# Pairing strands with a STAS/SEC14 domain

The starting design is an 83-residue minibinder that lays its third strand along a strand of the target, a STAS/SEC14 domain-containing protein from Xanthomonadaceae.

Target: MEQKDYSIAFARLNGGLSATVRGERTLGNTVAYWERILEQIREQRPRWVYLCDLLSGDELAISEWRALVETMKGRGLEGLRIAHVKPNGMDHLEYCEIFAREAGIDARAFSDAGVADRWLRYGVDEESA

Starting design: MYIVRFKYEDGYLRLRVDLANGDVFSVESNNITDGIDMVREQLADQPFRRYKVYDFDDEDEEPLETVSSAEELIELIEELVSQ

Structure prediction before any mutation:
């Protein structure tokens, strides 16, 4: 993995945590910014997390996704709704959800912010639309 | 008056802004250009607020500076990171 180069912004909104991340998509950067998110979760204990992912570059390999989710087990994400919104690309969206579900983490990926917002607020999945 | 906590060490920016309504935003970045852009975007709808800027870990000290607009805050951050 290459030099870590990312920026992340956090905002507290209605008892939830909003995050926006930019930079290059590498495993190193992804581990790093999730560590920052986990710290925010420990400090704020939000009811939900909205992550707007604006990273550039190729998606993580499937083995990297699995490894990332394994490092997150038992760290306060269980039972928390996590919307991972990827407006720039949705390749391999199902890896995120599959591995998170295996770890007991309710994380879902979206391309549309409005769909993600409705899911975070109401638990409604627009699967049938 | 908004309270800003600022630290730039080893190429890593940490900034937190406490807003009047109890809302908070923060930025962390090892890419200072992108980090500053994120701060600018967050402040875009509050251009004419006053900000007291403190060192991130030093709540009891005097402010590093007081500025009167979002533009002045950005200029201060740019100056501080260049030191």
């Amino acid at each position: 993995m290459e030099q870590k180069d990312y920026s992340i912004a956090f905002a507290r909104l209605n008892g939830g945590l909003s995050a926006t991340v930019r930079g290059e998509r590498t495993l190193g950067n992804t581990v790093a910014y999730w560590e920052r998110i986990l710290e925010q979760i420990r400090e704020q204990r939000p009811r939900w997390v909205y992550l707007c992912d604006l990273l550039s570059g190729d998606e993580l390999a499937i083995s990297e996704w699995r490894a990332l989710v394994e490092t997150m087990k038992g760290r306060g994400l269980e039972g928390l709704r996590i919307a991972h919104v990827k407006p720039n690309g949705m390749d391999h969206l199902e890896y995120c959800e599959i591995f998170a579900r295996e770890a007991g983490i309710d994380a879902r990926a979206f391309s549309d912010a409005g769909v993600a917002d409705r899911w975070l607020r109401y638990g409604v999945d627009e699967e049938s639309a | 008056m908004y309270i800003v906590r600022f630290k730039y060490e080893d190429g890593y920016l940490r900034l937190r802004v406490d807003l009047a309504n109890g809302d908070v935003f923060s930025v962390e970045s090892n890419n200072i250009t992108d980090g500053i852009d994120m701060v600018r975007e967050q402040l875009a709808d509050q251009p004419f607020r006053r900000y007291k800027v403190y060192d991130f870990d030093d709540e009891d000290e005097e402010p590093l500076e007081t500025v009167s607009s979002a533009e002045e805050l950005i200029e201060l951050i740019e100056e501080l990171v260049s030191q």

Binder V24, S26, E28 and N30 form backbone hydrogen bonds with target R12, F10, I8 and Y6, respectively. From the binder's first helix, M38 rests against target S7, I8, A9, T20 and R22, while E41 forms a salt bridge with R22.

All structures and outcomes here are computed, and none has been checked by experiment. Each mutant is built from, and compared with, the best design so far: the working design.

## 1. E28->D + M38->Q

What happens with a shorter acid in the binder's strand and an amide in its helix?

Result: The pair is predicted to be severely damaging. No reliable bound arrangement emerges. Binder E28's salt bridge with target R36 and M38's broad contact patch are both at stake, so either mutation could be responsible.

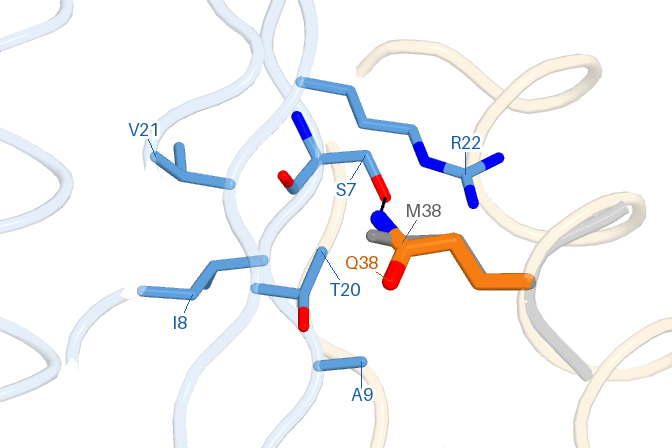
M38->Q near target S7, A9, T20 and R22, with the old side chain gray, the new orange and target residues blue. Here and below, any dashes link polar atoms that lie close in one sampled model; the text follows the consensus of the predictions, so the two can differ.

## 2. V24->L + S26->L

How do two leucines fare in the third strand?

Result: They are predicted to improve binding, and this mutant becomes the working design. Both keep their backbone bonds, while L24 adds contact with target R12 and L26 with target F10 and Q40. Leucine plausibly covers the aromatic ring and the carbon stretches of the polar side chains. Binder D34 also engages target S7 and R22.

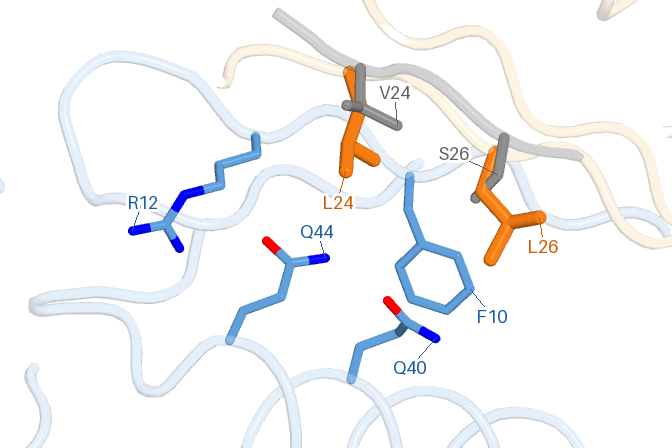
V24->L and S26->L with target F10, R12, Q40 and Q44.

## 3. Y12->R + Q42->L

What about arginine in the second strand and leucine in the helix?

Result: The combination is predicted to be advantageous and is carried forward. The mutated residues hardly explain why: binder R12 replaces a marginal tyrosine contact with a positive charge near target R36, and L42 only grazes target A9, F10 and A11. Elsewhere, binder D23 gains contact with target R12 and a hydrogen bond to N14's backbone, and binder F25 reaches target L13. Binder residues 29–31 lose hydrogen bonds.

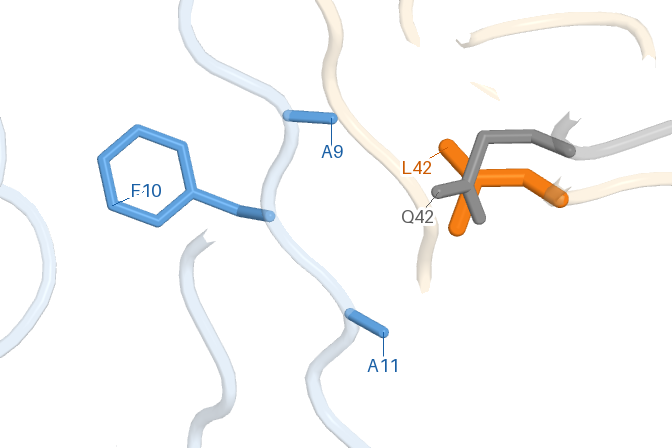
Q42->L with target A9, F10 and A11.

## 4. E28->I + N30->P

Can the strand take isoleucine, and the following loop proline?

Result: Both together are predicted to be tolerated, with no clear change, so the working design stays. I28 keeps its backbone pairing but gives up the salt bridge to target R36. Proline, lacking an amide hydrogen, loses the pairing with target Y6 and instead leans against D5, Y6 and S7.

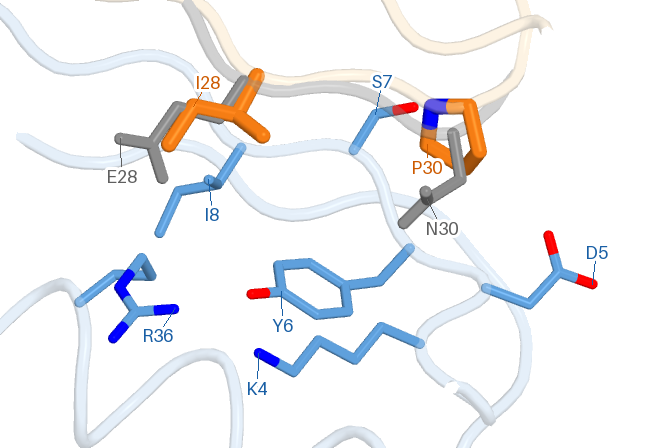
E28->I and N30->P with target D5, Y6, S7, I8 and R36.

## 5. L24->T + D34->E

What follows from threonine in the strand and a longer acid in the helix?

Result: This mutant is predicted to impair binding greatly. E34 engages target S7 and R22 more closely than aspartate, but T24 retains only its backbone bond to target R12. Binder D23 and F25 also lose their newly gained contacts, suggesting that this end of the strand loosens.

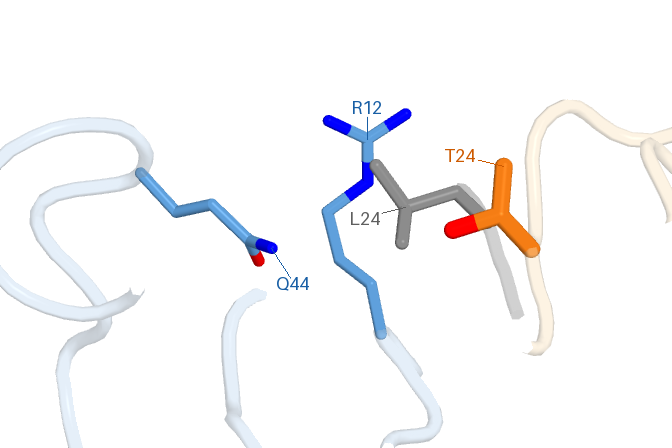
L24->T with target R12 and Q44.

## 6. L24->F + L42->F

How does phenylalanine compare with leucine at these two binder positions?

Result: The exchange is predicted to be tolerated, leaving the working design in place. F24 maintains contact with target R12 and reaches Q44, while F42 makes no lasting contact. Binder F25 shifts from target A11 and L13 to A9. Gains and losses may balance.

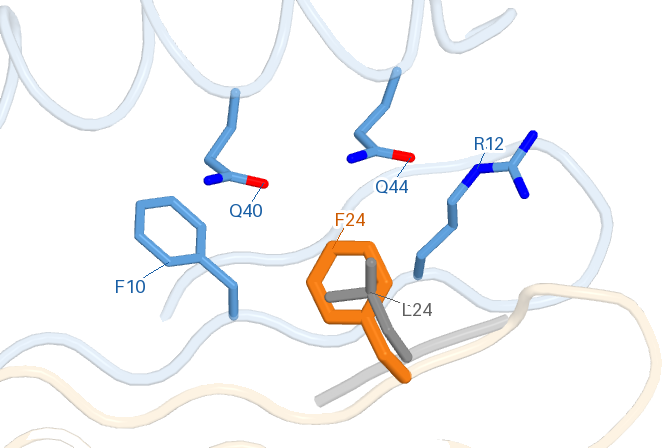
L24->F with target F10, R12, Q40 and Q44.

## 7. D34->G + E41->I

What if the binder's helix gives up two acids?

Result: Their replacement is predicted to be highly damaging. I41 cannot form the salt bridge with target R22, and G34 loses aspartate's light contact with that arginine. Binder F25 also leaves target L13. Lost charge pairing may matter, though glycine could also destabilize the helix.

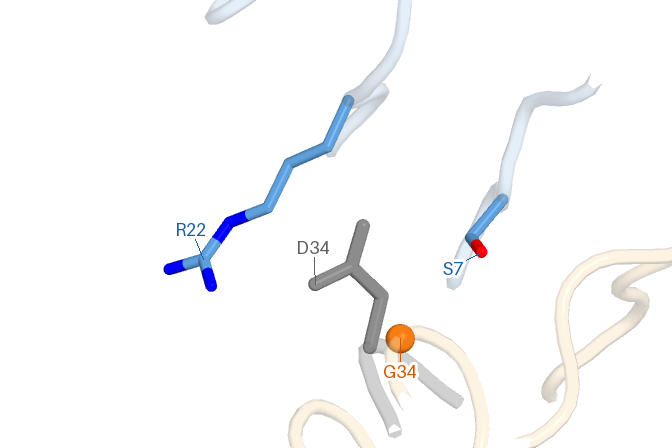
D34->G with target S7 and R22.

## 8. L26->S + N31->D

What does restoring serine do alongside a new acid in the loop?

Result: The mutant is predicted to impair binding. S26 preserves backbone pairing but loses side-chain contact with target F10 and Q40. D31 brings negative charge close to target D5, a possible further cost.

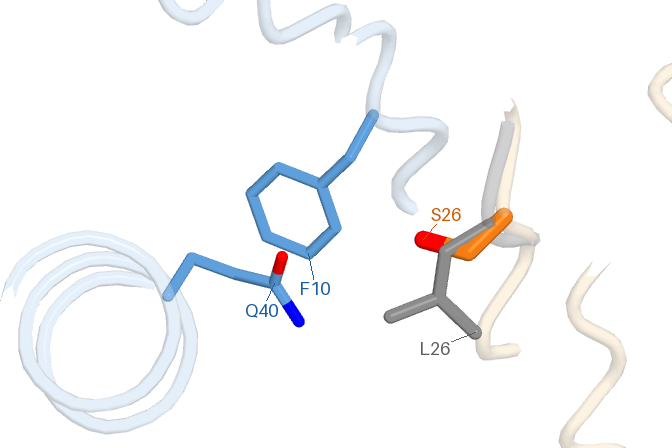
L26->S with target F10 and Q40.

## 9. L26->S + N30->S

And if the accompanying loop mutation is another serine?

Result: This too is predicted to be damaging. S30 still pairs with target Y6 but no longer touches K4, and binder D23 loses contact with target R12. S26 again gives up the packing against target F10 and Q40, a shared loss that suggests leucine is useful here.

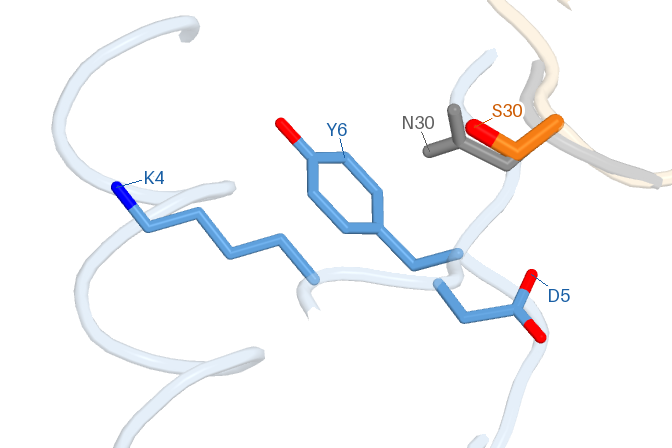
N30->S with target K4, D5 and Y6.

## 10. L24->T + F25->L

What comes of shrinking two neighbors in the strand?

Result: The pair is predicted to impair binding. T24 loses side-chain contact with target R12, and L25 touches target A11 but falls short of L13. With backbone pairing at 24 intact, reduced side-chain coverage is the likely cause.

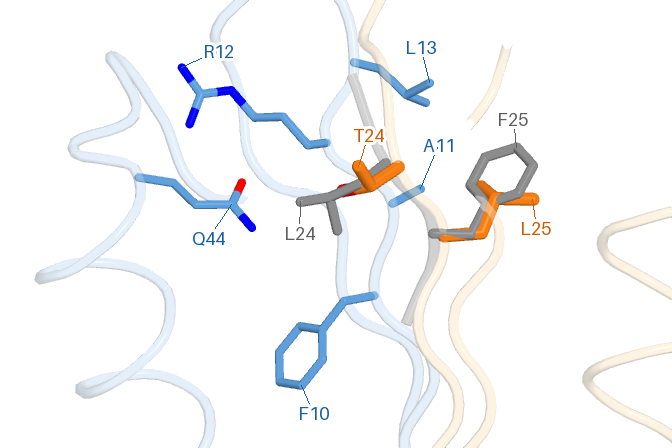
L24->T and F25->L with target F10, A11, R12 and L13.

## 11. D23->Y + L26->I

How does the strand respond to tyrosine and a leucine isomer?

Result: These mutations are predicted to be damaging. Y23 loses the hydrogen bond to target N14 and only brushes R12 and L13. I26, branching closer to the backbone, reaches target F10 but not Q40. Binder L24 and F25 lose contacts too.

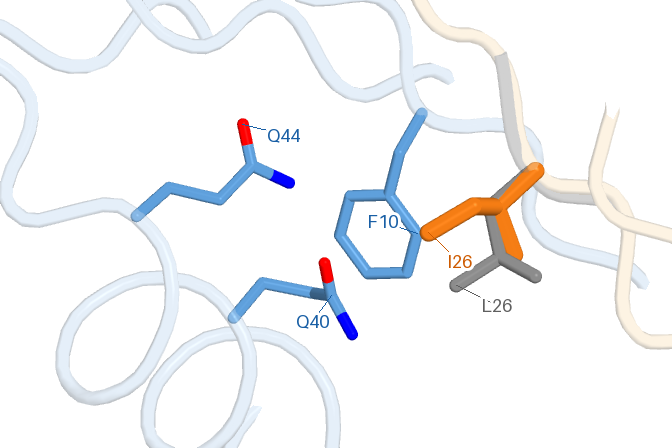
L26->I with target F10, Q40 and Q44.

## 12. F25->T + D34->E

What if threonine replaces the strand's aromatic ring while the helix acid lengthens?

Result: The mutant is predicted to impair binding severely. T25 surrenders the packing against target A11 and L13, and binder D23 loses its bond to target N14. E34 again engages target S7 and R22. It appears in two large setbacks, so it may itself be costly despite those contacts.

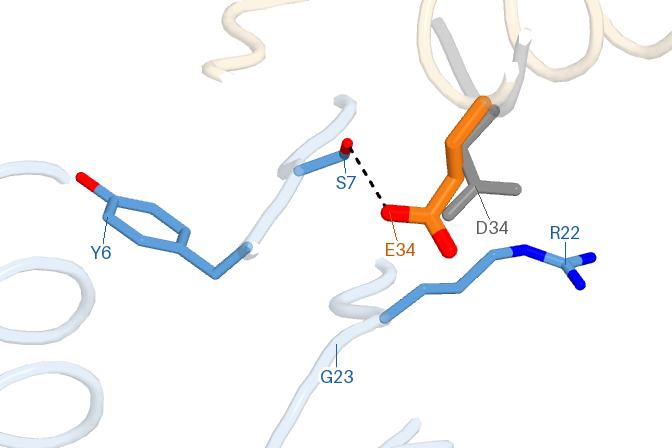
D34->E with target Y6, S7, R22 and G23.

## 13. V27->W + N31->E

How do a bulky strand residue and a loop glutamate fare?

Result: They are predicted to be very damaging. W27 touches target A9, just as valine does, while E31 approaches the like-charged target D5. Binder R12 gains bonds to the target backbone, but binder D23 loses its hold on target R12, L13 and N14. Crowding or repulsion may shift the binder.

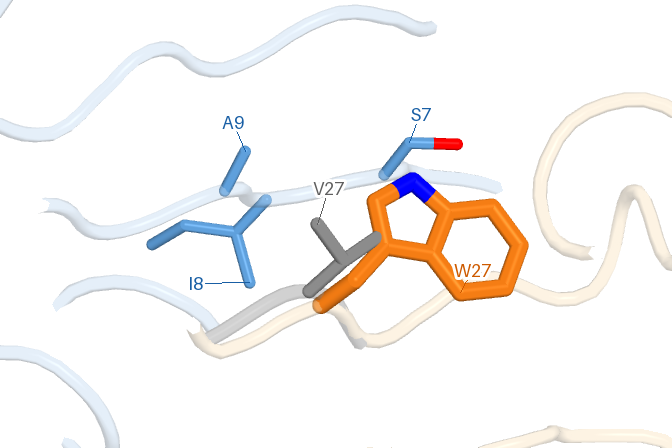
V27->W with target S7, I8 and A9.

## 14. R12->K + L26->M

What do two conservative binder mutations bring?

Result: Together they are predicted to impair binding. K12 has no persistent target contact, removing a like charge from beside target R36, and M26 keeps leucine's partners, target F10 and Q40. The contacts do not explain the decline.

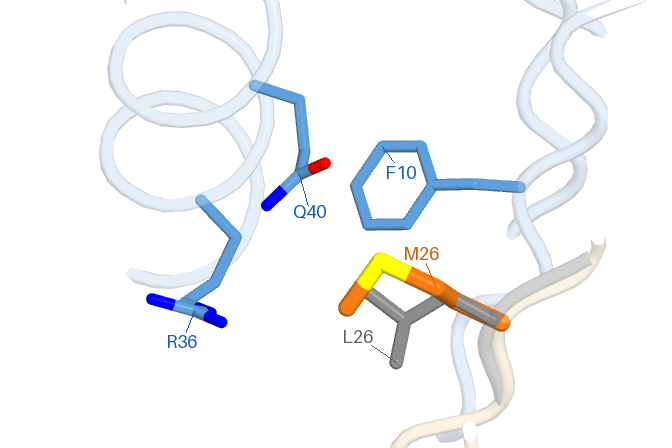
L26->M with target F10, R36 and Q40.

## 15. D23->H + G35->D

What happens when the strand loses an acid and the helix gains one?

Result: This combination is predicted to be severely damaging. The binder finds no dependable placement. In the working design, D23 bonds to target N14 and G35 lies just within reach of target S7. Disrupting the former or crowding the latter could be responsible.

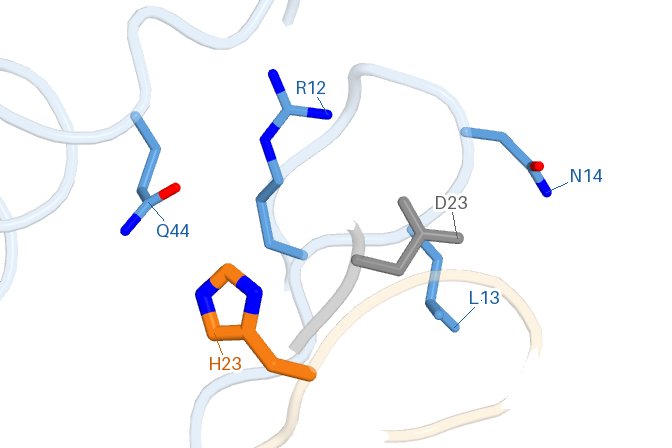
D23->H, laid onto the working design's pose, with target R12, L13, N14 and Q44.

## 16. L24->A + G35->N

What about alanine in the strand and asparagine in the helix?

Result: The mutant is predicted to impair binding greatly. A24 loses side-chain contact with target R12, N35 makes no lasting contact, and binder N30 unpairs from target Y6. Both replacements of G35 accompany large losses, hinting that space there is tight.

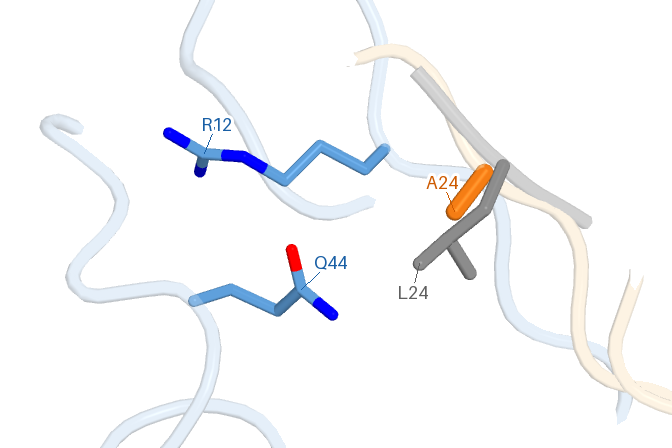
L24->A with target R12 and Q44.

## 17. D23->N + E41->R

Can the binder neutralize one acid and reverse another's charge?

Result: The pair is predicted to be tolerated, without clear gain, and is not kept. N23 preserves aspartate's contacts with target R12, L13 and N14, so shape and hydrogen bonding seem to matter more than charge. R41 faces the like-charged target R22, but binder D37 takes over the salt bridge, perhaps compensating.

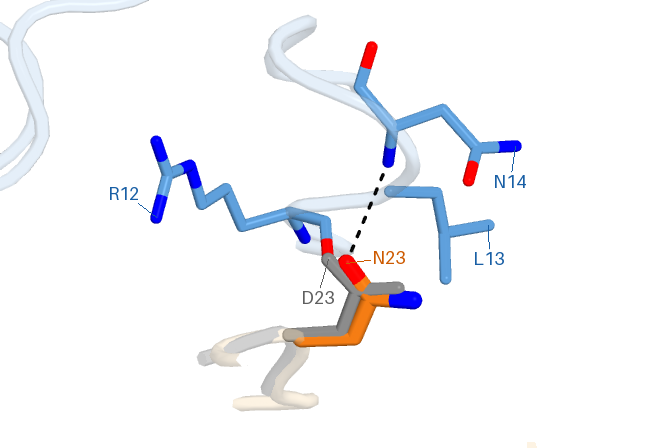
D23->N with target R12, L13 and N14.

## 18. L15->N + E28->I

How does isoleucine at 28 fare with asparagine in the second strand?

Result: This mutant is predicted to improve binding and becomes the working design. I28 keeps its backbone bond to target I8 and lies against R36 without a salt bridge. Binder residue 15 has no stable target contact before or after. Because E28->I brings no gain in mutant 4, it cannot take sole credit.

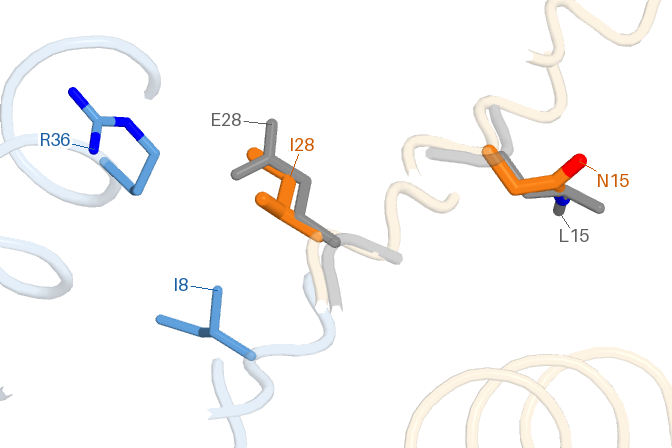
E28->I and L15->N with target I8 and R36.

## What this target wants

The best design is mutant 18, carrying Y12->R + L15->N + V24->L + S26->L + E28->I + Q42->L. Its modelled interface is confident, and it is predicted to bind far better than the start.

Final design: MYIVRFKYEDGRLRNRVDLANGDLFLVISNNITDGIDMVRELLADQPFRRYKVYDFDDEDEEPLETVSSAEELIELIEELVSQ

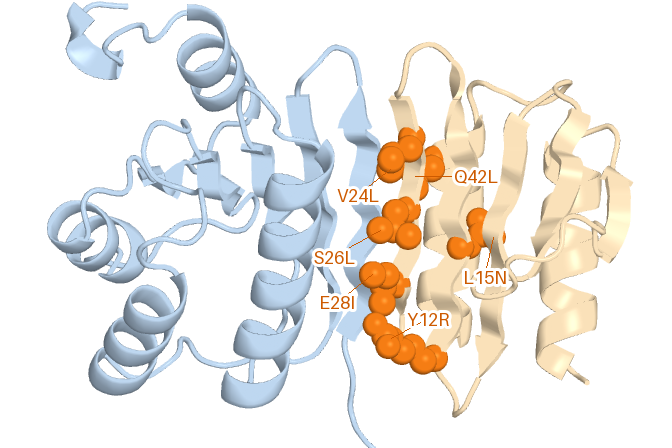
The final complex, with the target pale blue, the binder pale orange and side chains that differ from the start as orange spheres.

The predictions favor a binder strand paired with target Y6 through R12 and covered by well-fitting side chains. Since mutations come in pairs, individual preferences remain inferences.

On the binder, they favor aspartate or asparagine at 23 for target N14's backbone, leucine or phenylalanine at 24 against target R12, phenylalanine at 25 over A11 and L13, and leucine at 26 against F10 and Q40. Valine suits 27, and isoleucine can replace glutamate at 28 beside target R36. In the helix, the better designs retain D34, G35, the broadly contacting M38, and an acid positioned for target R22.

They disfavor small residues at binder positions 24–26, aromatic rings at 23, tryptophan at 27, acids at 31 near target D5, and replacements of D34 or G35.